The target is 2-aminomuconate deaminase from Mycobacteriaceae.

Target sequence: MTISYSSPEVGYLDQTAFKKLGFTQNVWAGDTLYLSGIAPFTGGDPEFVVEGIGSMKEQAAFILDILLKLLEAEGLTYSNLVALTVYVTSSEEFFGVAPLLVEAFGDRAPTQTLVGVSELAHPEQRIEITAIAVRG

Starting antibody Fv, numbered sequentially along each chain: VH: QVQLQESGPGLVKPSQTLSLTCSFSGFPDTPSSVEIGWIRQPSGKGLEWLAHINHNREKYYNPSLKSRLTISKDTSKNQVSLKITSVTAADTAVYFCARIDIILRVLLSWGQGTLVTVSS VL: DIQMTQSTSSLSASVGDRVTITCRASQSVDKKVNWYQQKPGKAVKLLIYWADSLASGVPSRFSGSGSGTDYTLTISSLQQEDFATYFCQQEYDNRYTFGQGTKLEIK

Predicted structure:
Amino acid sequence: MTISYSSPEVGYLDQTAFKKLGFTQNVWAGDTLYLSGIAPFTGGDPEFVVEGIGSMKEQAAFILDILLKLLEAEGLTYSNLVALTVYVTSSEEFFGVAPLLVEAFGDRAPTQTLVGVSELAHPEQRIEITAIAVRG
Amino acid sequence: QVQLQESGPGLVKPSQTLSLTCSFSGFPDTPSSVEIGWIRQPSGKGLEWLAHINHNREKYYNPSLKSRLTISKDTSKNQVSLKITSVTAADTAVYFCARIDIILRVLLSWGQGTLVTVSS
Amino acid sequence: DIQMTQSTSSLSASVGDRVTITCRASQSVDKKVNWYQQKPGKAVKLLIYWADSLASGVPSRFSGSGSGTDYTLTISSLQQEDFATYFCQQEYDNRYTFGQGTKLEIK
Repeated sequence: MTISYSSPEVGYLDQTAFKKLGFTQNVWAGDTLYLSGIAPFTGGDPEFVVEGIGSMKEQAAFILDILLKLLEAEGLTYSNLVALTVYVTSSEEFFGVAPLLVEAFGDRAPTQTLVGVSELAHPEQRIEITAIAVRG
Repeated sequence: QVQLQESGPGLVKPSQTLSLTCSFSGFPDTPSSVEIGWIRQPSGKGLEWLAHINHNREKYYNPSLKSRLTISKDTSKNQVSLKITSVTAADTAVYFCARIDIILRVLLSWGQGTLVTVSS
Repeated sequence: DIQMTQSTSSLSASVGDRVTITCRASQSVDKKVNWYQQKPGKAVKLLIYWADSLASGVPSRFSGSGSGTDYTLTISSLQQEDFATYFCQQEYDNRYTFGQGTKLEIK
């Protein structure tokens, strides 16, 4: 089984942020792609900028856009997704945002787990999504 | 466009309370999320951290000065204030405020500083 | 508290020189050491964060290295604007401590 590591440049975090925080964005194990949780951030050199402050919907839209770009960097699309875990600071707010996922995934939606949490990495962050995808 | 500005009394008599205000604007975060610390520098000497207040309103003080320090934040005015009681000549310094990055905890941007002289 | 020691208080150098400034922590700080530049009457400027990462907008002639207790700031080819005082700093458990500073003067 081959394991490969990359953090593609897709308008997300600066490469320094991955090094300092000690994680890789994309890891292949055979035909399975594991993606680190995507936060609604840019920058990290050293300032992290929160995208979509005040709006879980805008944050989710940013995260979905980054997710697609990370998949496309591996030759994949949303239809290769098999599992999502969605971490939110308010599940009630998320149910109003869920139509974005319906629009993005259509008839081939991955599995989904919604988890309410008391806080995420930044006080203005309302949502984070981690994902698993497969080839072919 | 990001701005930090200290204001203070310039001159304070010994035994009085020194009050400083840091006004902040132009940050991408909301005012409640902005973390501010205070640092001072006596003439010709090094930098000394005094206090900071984090995004959860928790207050942290230099242990050697803690009994004399009070930090507070007024989000409606975009201000963080520091008070130092019972001042002496040893409190004569340039006082800086600085923004602290929430994730990496780095002192990202500093104000220009304000000189406070403690003299009879 | 963790003490940060800059054993050299003053350095003289010429434009074009390679300059190294050292900083020692009283215990391991796990690379959470930052370097700042101070010029009289100016706001203090972040140069290097977390031992070896260059802050945005800082010239590439500045670099940092170190681990454990021993950290260095290097200026590979000194420029006229680099004459300033340099401070190392660490953060641990919400407490910040600075080195005493190293003043870099023109020879």

All structures and outcomes here are computed predictions, and none comes from an assay.

## Mutant 1: light-chain S53E

For light-chain S53E, the direction of predicted binding is sharply downward from the starting design, our first reference. The serine in CDR-L2 hydrogen-bonds to target K20. A glutamate might be expected to pair with that lysine, but the mutant cannot be placed reliably on the target, so its contacts offer no explanation. Serine stays.

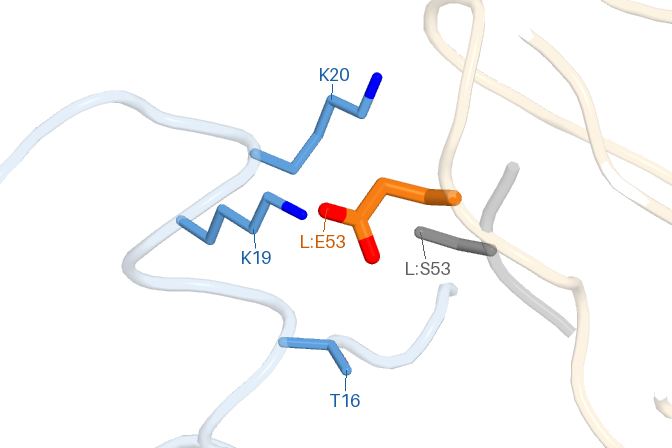
Light-chain S53E near target T16, K19 and K20, with the old side chain gray, the new one orange and target residues blue. Each close-up shows one of several predicted models, with close polar atoms joined by dashes; the text follows the consensus of the predictions, so the two can differ.

## Mutant 2: heavy-chain L104F

Heavy-chain L104F seems to help predicted binding. The leucine in CDR-H3 lies against target L21, P46 and F48. Phenylalanine keeps these partners and reaches target K20 and G44, suggesting that the ring fills this largely nonpolar patch more fully.

Elsewhere, light-chain S56 gains a backbone-to-backbone hydrogen bond with target D45, while heavy-chain I103 loses contact with target F41. This mutant becomes the reference.

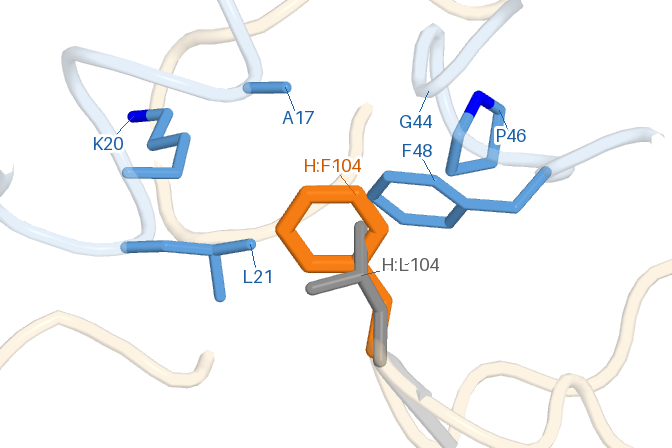
Heavy-chain L104F among target A17, K20, L21, G44, P46 and F48.

## Mutant 3: heavy-chain T30S

With heavy-chain T30S introduced, predicted affinity holds about steady. Serine keeps both the backbone and side-chain hydrogen bonds from this CDR-H1 position to target E124, though it gives up threonine's packing there. Light-chain Y49 also loses a hydrogen bond to target T16. The hydroxyl plausibly matters more than the methyl group. The reference keeps threonine.

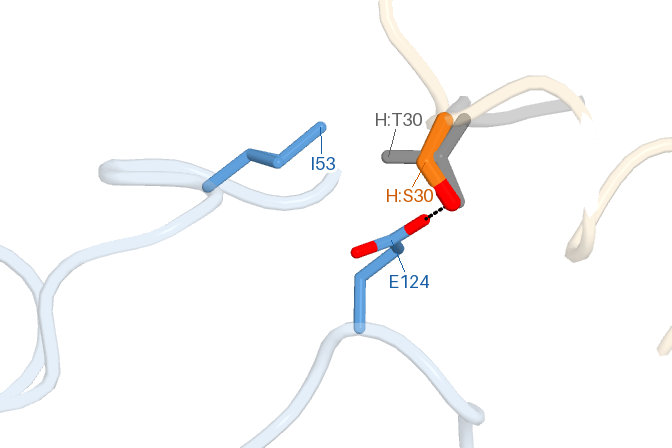
Heavy-chain T30S beside target I53 and E124.

## Mutant 4: heavy-chain F104V

Heavy-chain F104V sends predicted binding steeply downward. The phenylalanine spans target K20, L21, G44, P46 and F48, whereas the valine mutant has no dependable modelled placement. A short, branched side chain probably cannot cover the same surface. Phenylalanine stays.

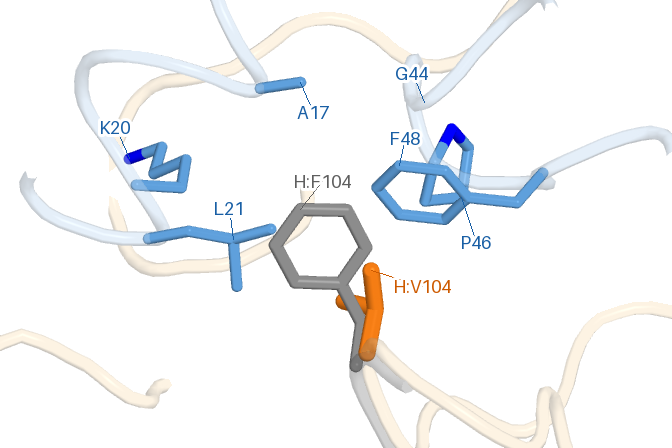
Heavy-chain F104V among target A17, K20, L21, G44, P46 and F48.

## Mutant 5: light-chain S53H

Light-chain S53H seems to hurt modelled binding severely and is not kept. A bulky imidazole replaces the small hydroxyl that bonds to target K20. Crowding is a possible cause, but the predicted complex is too uncertain to show what histidine touches.

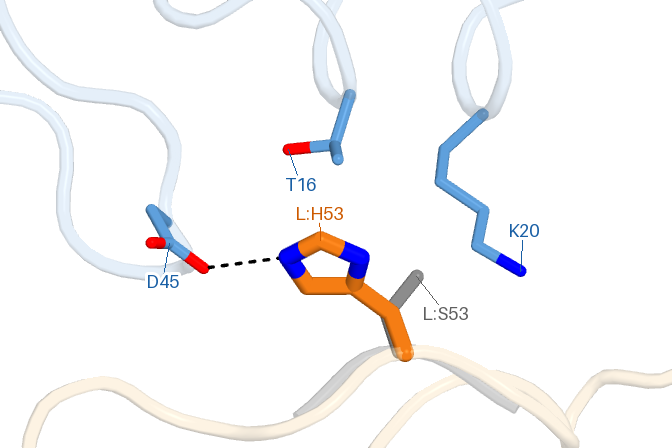
Light-chain S53H near target T16, K20 and D45.

## Mutant 6: light-chain Y49M

With light-chain Y49M, computed affinity falls. This framework tyrosine hydrogen-bonds to target T16 and rests against target D45 and P46. Methionine retains only the proline contact, and the backbone bond between light-chain S56 and target D45 disappears. A flexible chain without a hydroxyl appears to be a poor substitute, and tyrosine stays.

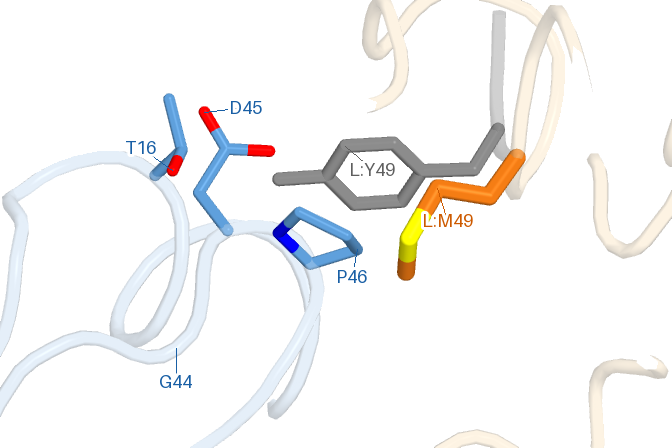
Light-chain Y49M beside target T16, G44, D45 and P46.

## Mutant 7: heavy-chain D29N

Heavy-chain D29N moves predicted binding in no clear direction. The CDR-H1 aspartate only grazes target I53, H122 and E124, while asparagine sits more closely against I53 and E124. Removing a negative charge near a glutamate sounds useful, yet it brings no evident benefit here. The reference is unchanged.

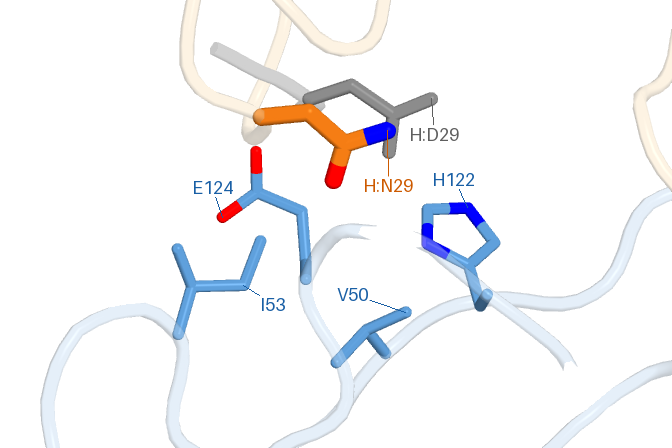
Heavy-chain D29N near target V50, I53, H122 and E124.

## Mutant 8: heavy-chain I102V

Heavy-chain I102V appears to help predicted binding and joins the reference. The CDR-H3 isoleucine touches target H122 and P123, while valine, one carbon smaller, keeps only P123. The contacts do not explain the gain, though the smaller residue may fit more comfortably against this target loop.

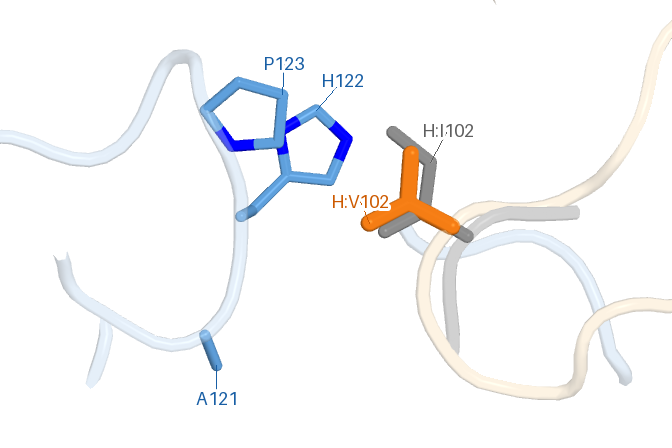
Heavy-chain I102V beside target A121, H122 and P123.

## Mutant 9: light-chain S53F

With light-chain S53F in place, predicted affinity falls sharply. Phenylalanine lies against target T16, K19 and K20, and light-chain Y49 gains packing with target K20 and a hydrogen bond to target D45. However, target K20 loses its hydrogen bonds to light-chain S53 and W50 and its salt bridge to light-chain D52. Heavy-chain I103 also loses contact with target L21.

The added packing apparently cannot repay the loss of the lysine's polar partners. Glutamate, histidine and phenylalanine differ chemically but are all larger than serine, which suggests a size limit. Serine stays.

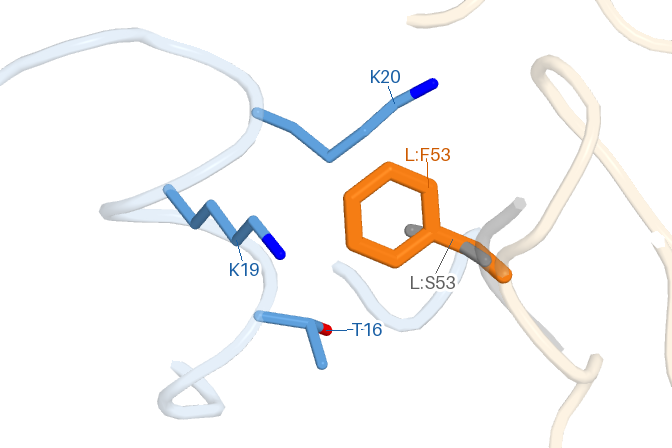
Light-chain S53F beside target T16, K19 and K20.

## Mutant 10: heavy-chain S33G

For heavy-chain S33G, predicted binding heads downward. This CDR-H1 serine fits against target P123 and E124 and hydrogen-bonds to the glutamate. Glycine hardly reaches either residue. The missing hydroxyl is a likely cause, perhaps along with a looser loop, and the mutation is dropped.

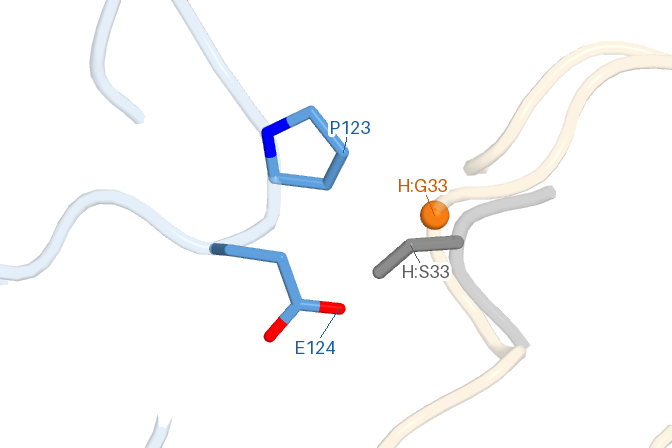
Heavy-chain S33G beside target P123 and E124.

## Mutant 11: heavy-chain D29G/N56K

Heavy-chain D29G/N56K seems to improve computed binding. In CDR-H1, glycine removes a negative charge close to target E124 and only brushes target I53 and E124. In CDR-H2, lysine forms a salt bridge with target E119, which the asparagine scarcely reaches. Heavy-chain T30 loses its packing against target E124.

Both mutations plausibly suit this acidic stretch, but neither is tested alone, so the credit cannot be divided. Both enter the reference.

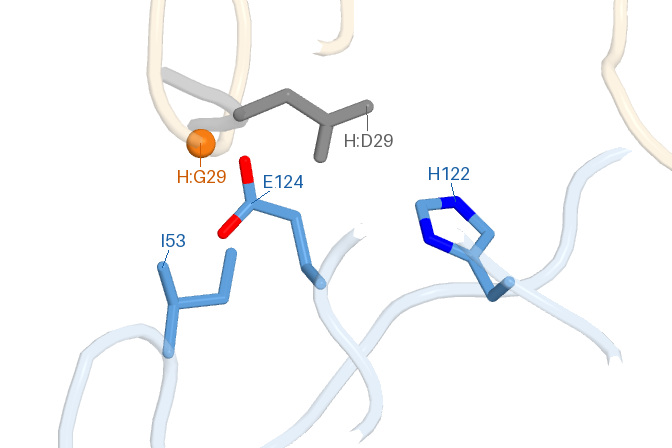
Heavy-chain D29G near target I53, H122 and E124.

## Mutant 12: heavy-chain I103V/L108F

With heavy-chain I103V/L108F introduced in CDR-H3, expected affinity drops. Valine still meets target L21 and F48, as isoleucine does. Phenylalanine keeps leucine's contact with target E47 but loses target P46. A looser fit by valine, an awkward ring or both could be responsible. Neither mutation is kept.

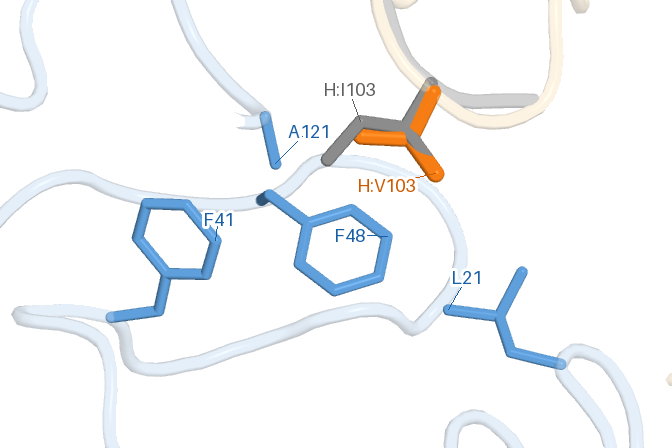
Heavy-chain I103V among target L21, F41, F48 and A121.

## Mutant 13: light-chain Y49L

Light-chain Y49L shifts predicted binding downward. Like methionine, leucine holds on to target P46 but loses the packing with target D45 and the hydrogen bond to target T16. The two mutants together suggest that nonpolar bulk alone is insufficient here. Tyrosine stays.

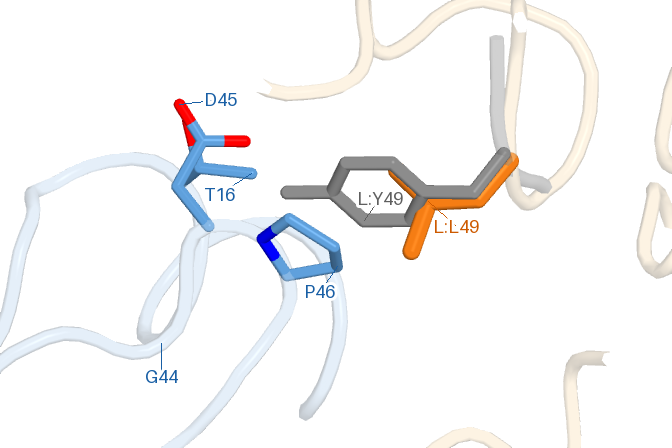
Light-chain Y49L beside target T16, G44, D45 and P46.

## Mutant 14: heavy-chain D101I

Heavy-chain D101I seems to strengthen modelled binding. The CDR-H3 aspartate makes only glancing contact with target P46, E47 and F48, whereas isoleucine settles against P46 and E47. A nonpolar side chain probably suits a proline and a neighboring glutamate better than another acid does.

Heavy-chain V102 also gains contact with target H122, and light-chain W50 with target L21. This mutant becomes the reference.

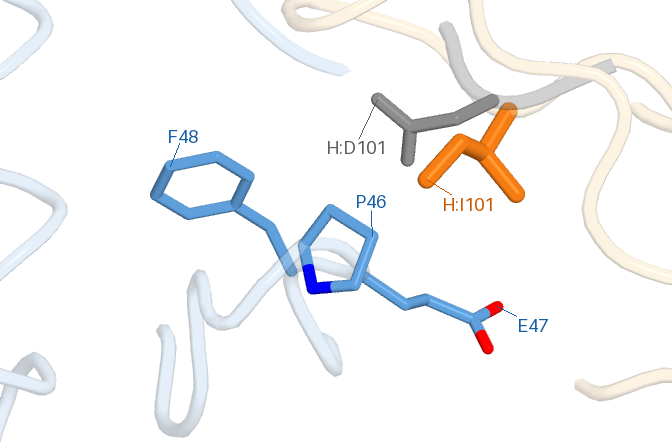
Heavy-chain D101I beside target P46, E47 and F48.

## Mutant 15: light-chain Y92E

With light-chain Y92E, predicted affinity stays about level. Neither residue makes a consistent target contact from this CDR-L3 position, which probably explains why so large a chemical change is tolerated. The reference keeps tyrosine.

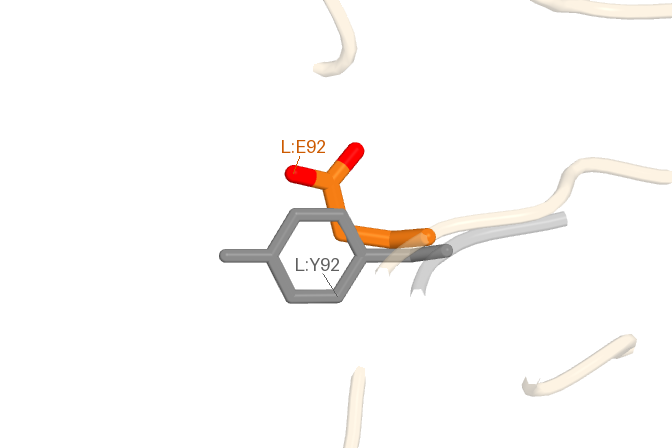
Light-chain Y92E, with no target residue near enough to draw.

## Mutant 16: light-chain A55V

For light-chain A55V, predicted binding shows no clear shift. The CDR-L2 alanine skims target D45 and P46, and valine makes fuller contact with P46. Light-chain Y49 switches its hydrogen bond from target T16 to D45, while light-chain S56 loses its backbone bond to that aspartate. Gains and losses may cancel, and alanine stays.

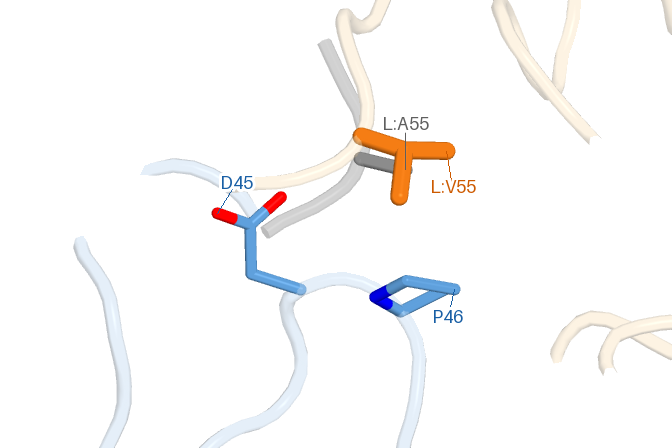
Light-chain A55V beside target D45 and P46.

## What the target favors

Mutant 14 ranks highest in the series, with predicted binding far better than that of the starting design. It carries heavy-chain D29G/N56K/D101I/I102V/L104F and an unchanged light chain.

Its sequence: VH: QVQLQESGPGLVKPSQTLSLTCSFSGFPGTPSSVEIGWIRQPSGKGLEWLAHINHKREKYYNPSLKSRLTISKDTSKNQVSLKITSVTAADTAVYFCARIIVIFRVLLSWGQGTLVTVSS VL: DIQMTQSTSSLSASVGDRVTITCRASQSVDKKVNWYQQKPGKAVKLLIYWADSLASGVPSRFSGSGSGTDYTLTISSLQQEDFATYFCQQEYDNRYTFGQGTKLEIK

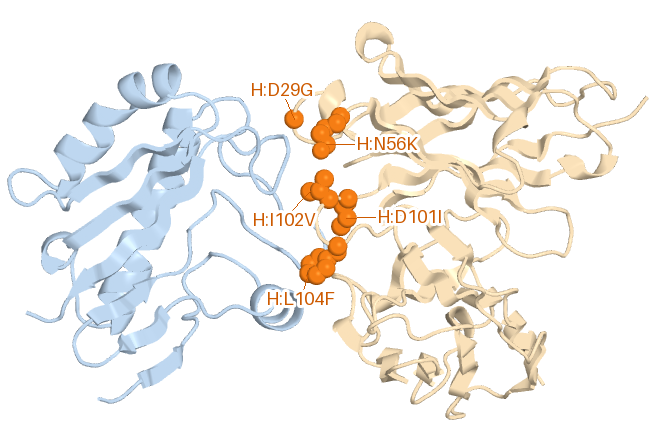
The final complex, with the target pale blue, the binder pale orange and side chains that differ from the start as orange spheres.

The predictions favor a nonpolar CDR-H3 surface against target L21 and the P46 to F48 loop, with size matched to each position. In the heavy chain, this means an aromatic ring at 104, isoleucine over aspartate at 101, and valine over isoleucine at 102, which faces target H122 and P123. Heavy-chain I103 and L108 complete this surface, and heavy-chain R99 forms a salt bridge with target E47.

Near target E119 and E124, the favored design offers hydrogen-bond donors and positive charge. Hydroxyls at heavy-chain 30 and 33 engage target E124. Heavy-chain K56 pairs with target E119 and is favored in combination with heavy-chain G29.

In the light chain, the predictions favor tyrosine at 49 against target D45 and P46, and a small serine at 53, beside the W50 and D52 residues that hold target K20. They disfavor larger residues at light-chain 53, methionine or leucine at light-chain 49, glycine at heavy-chain 33, valine at heavy-chain 104, and the heavy-chain I103V/L108F pair.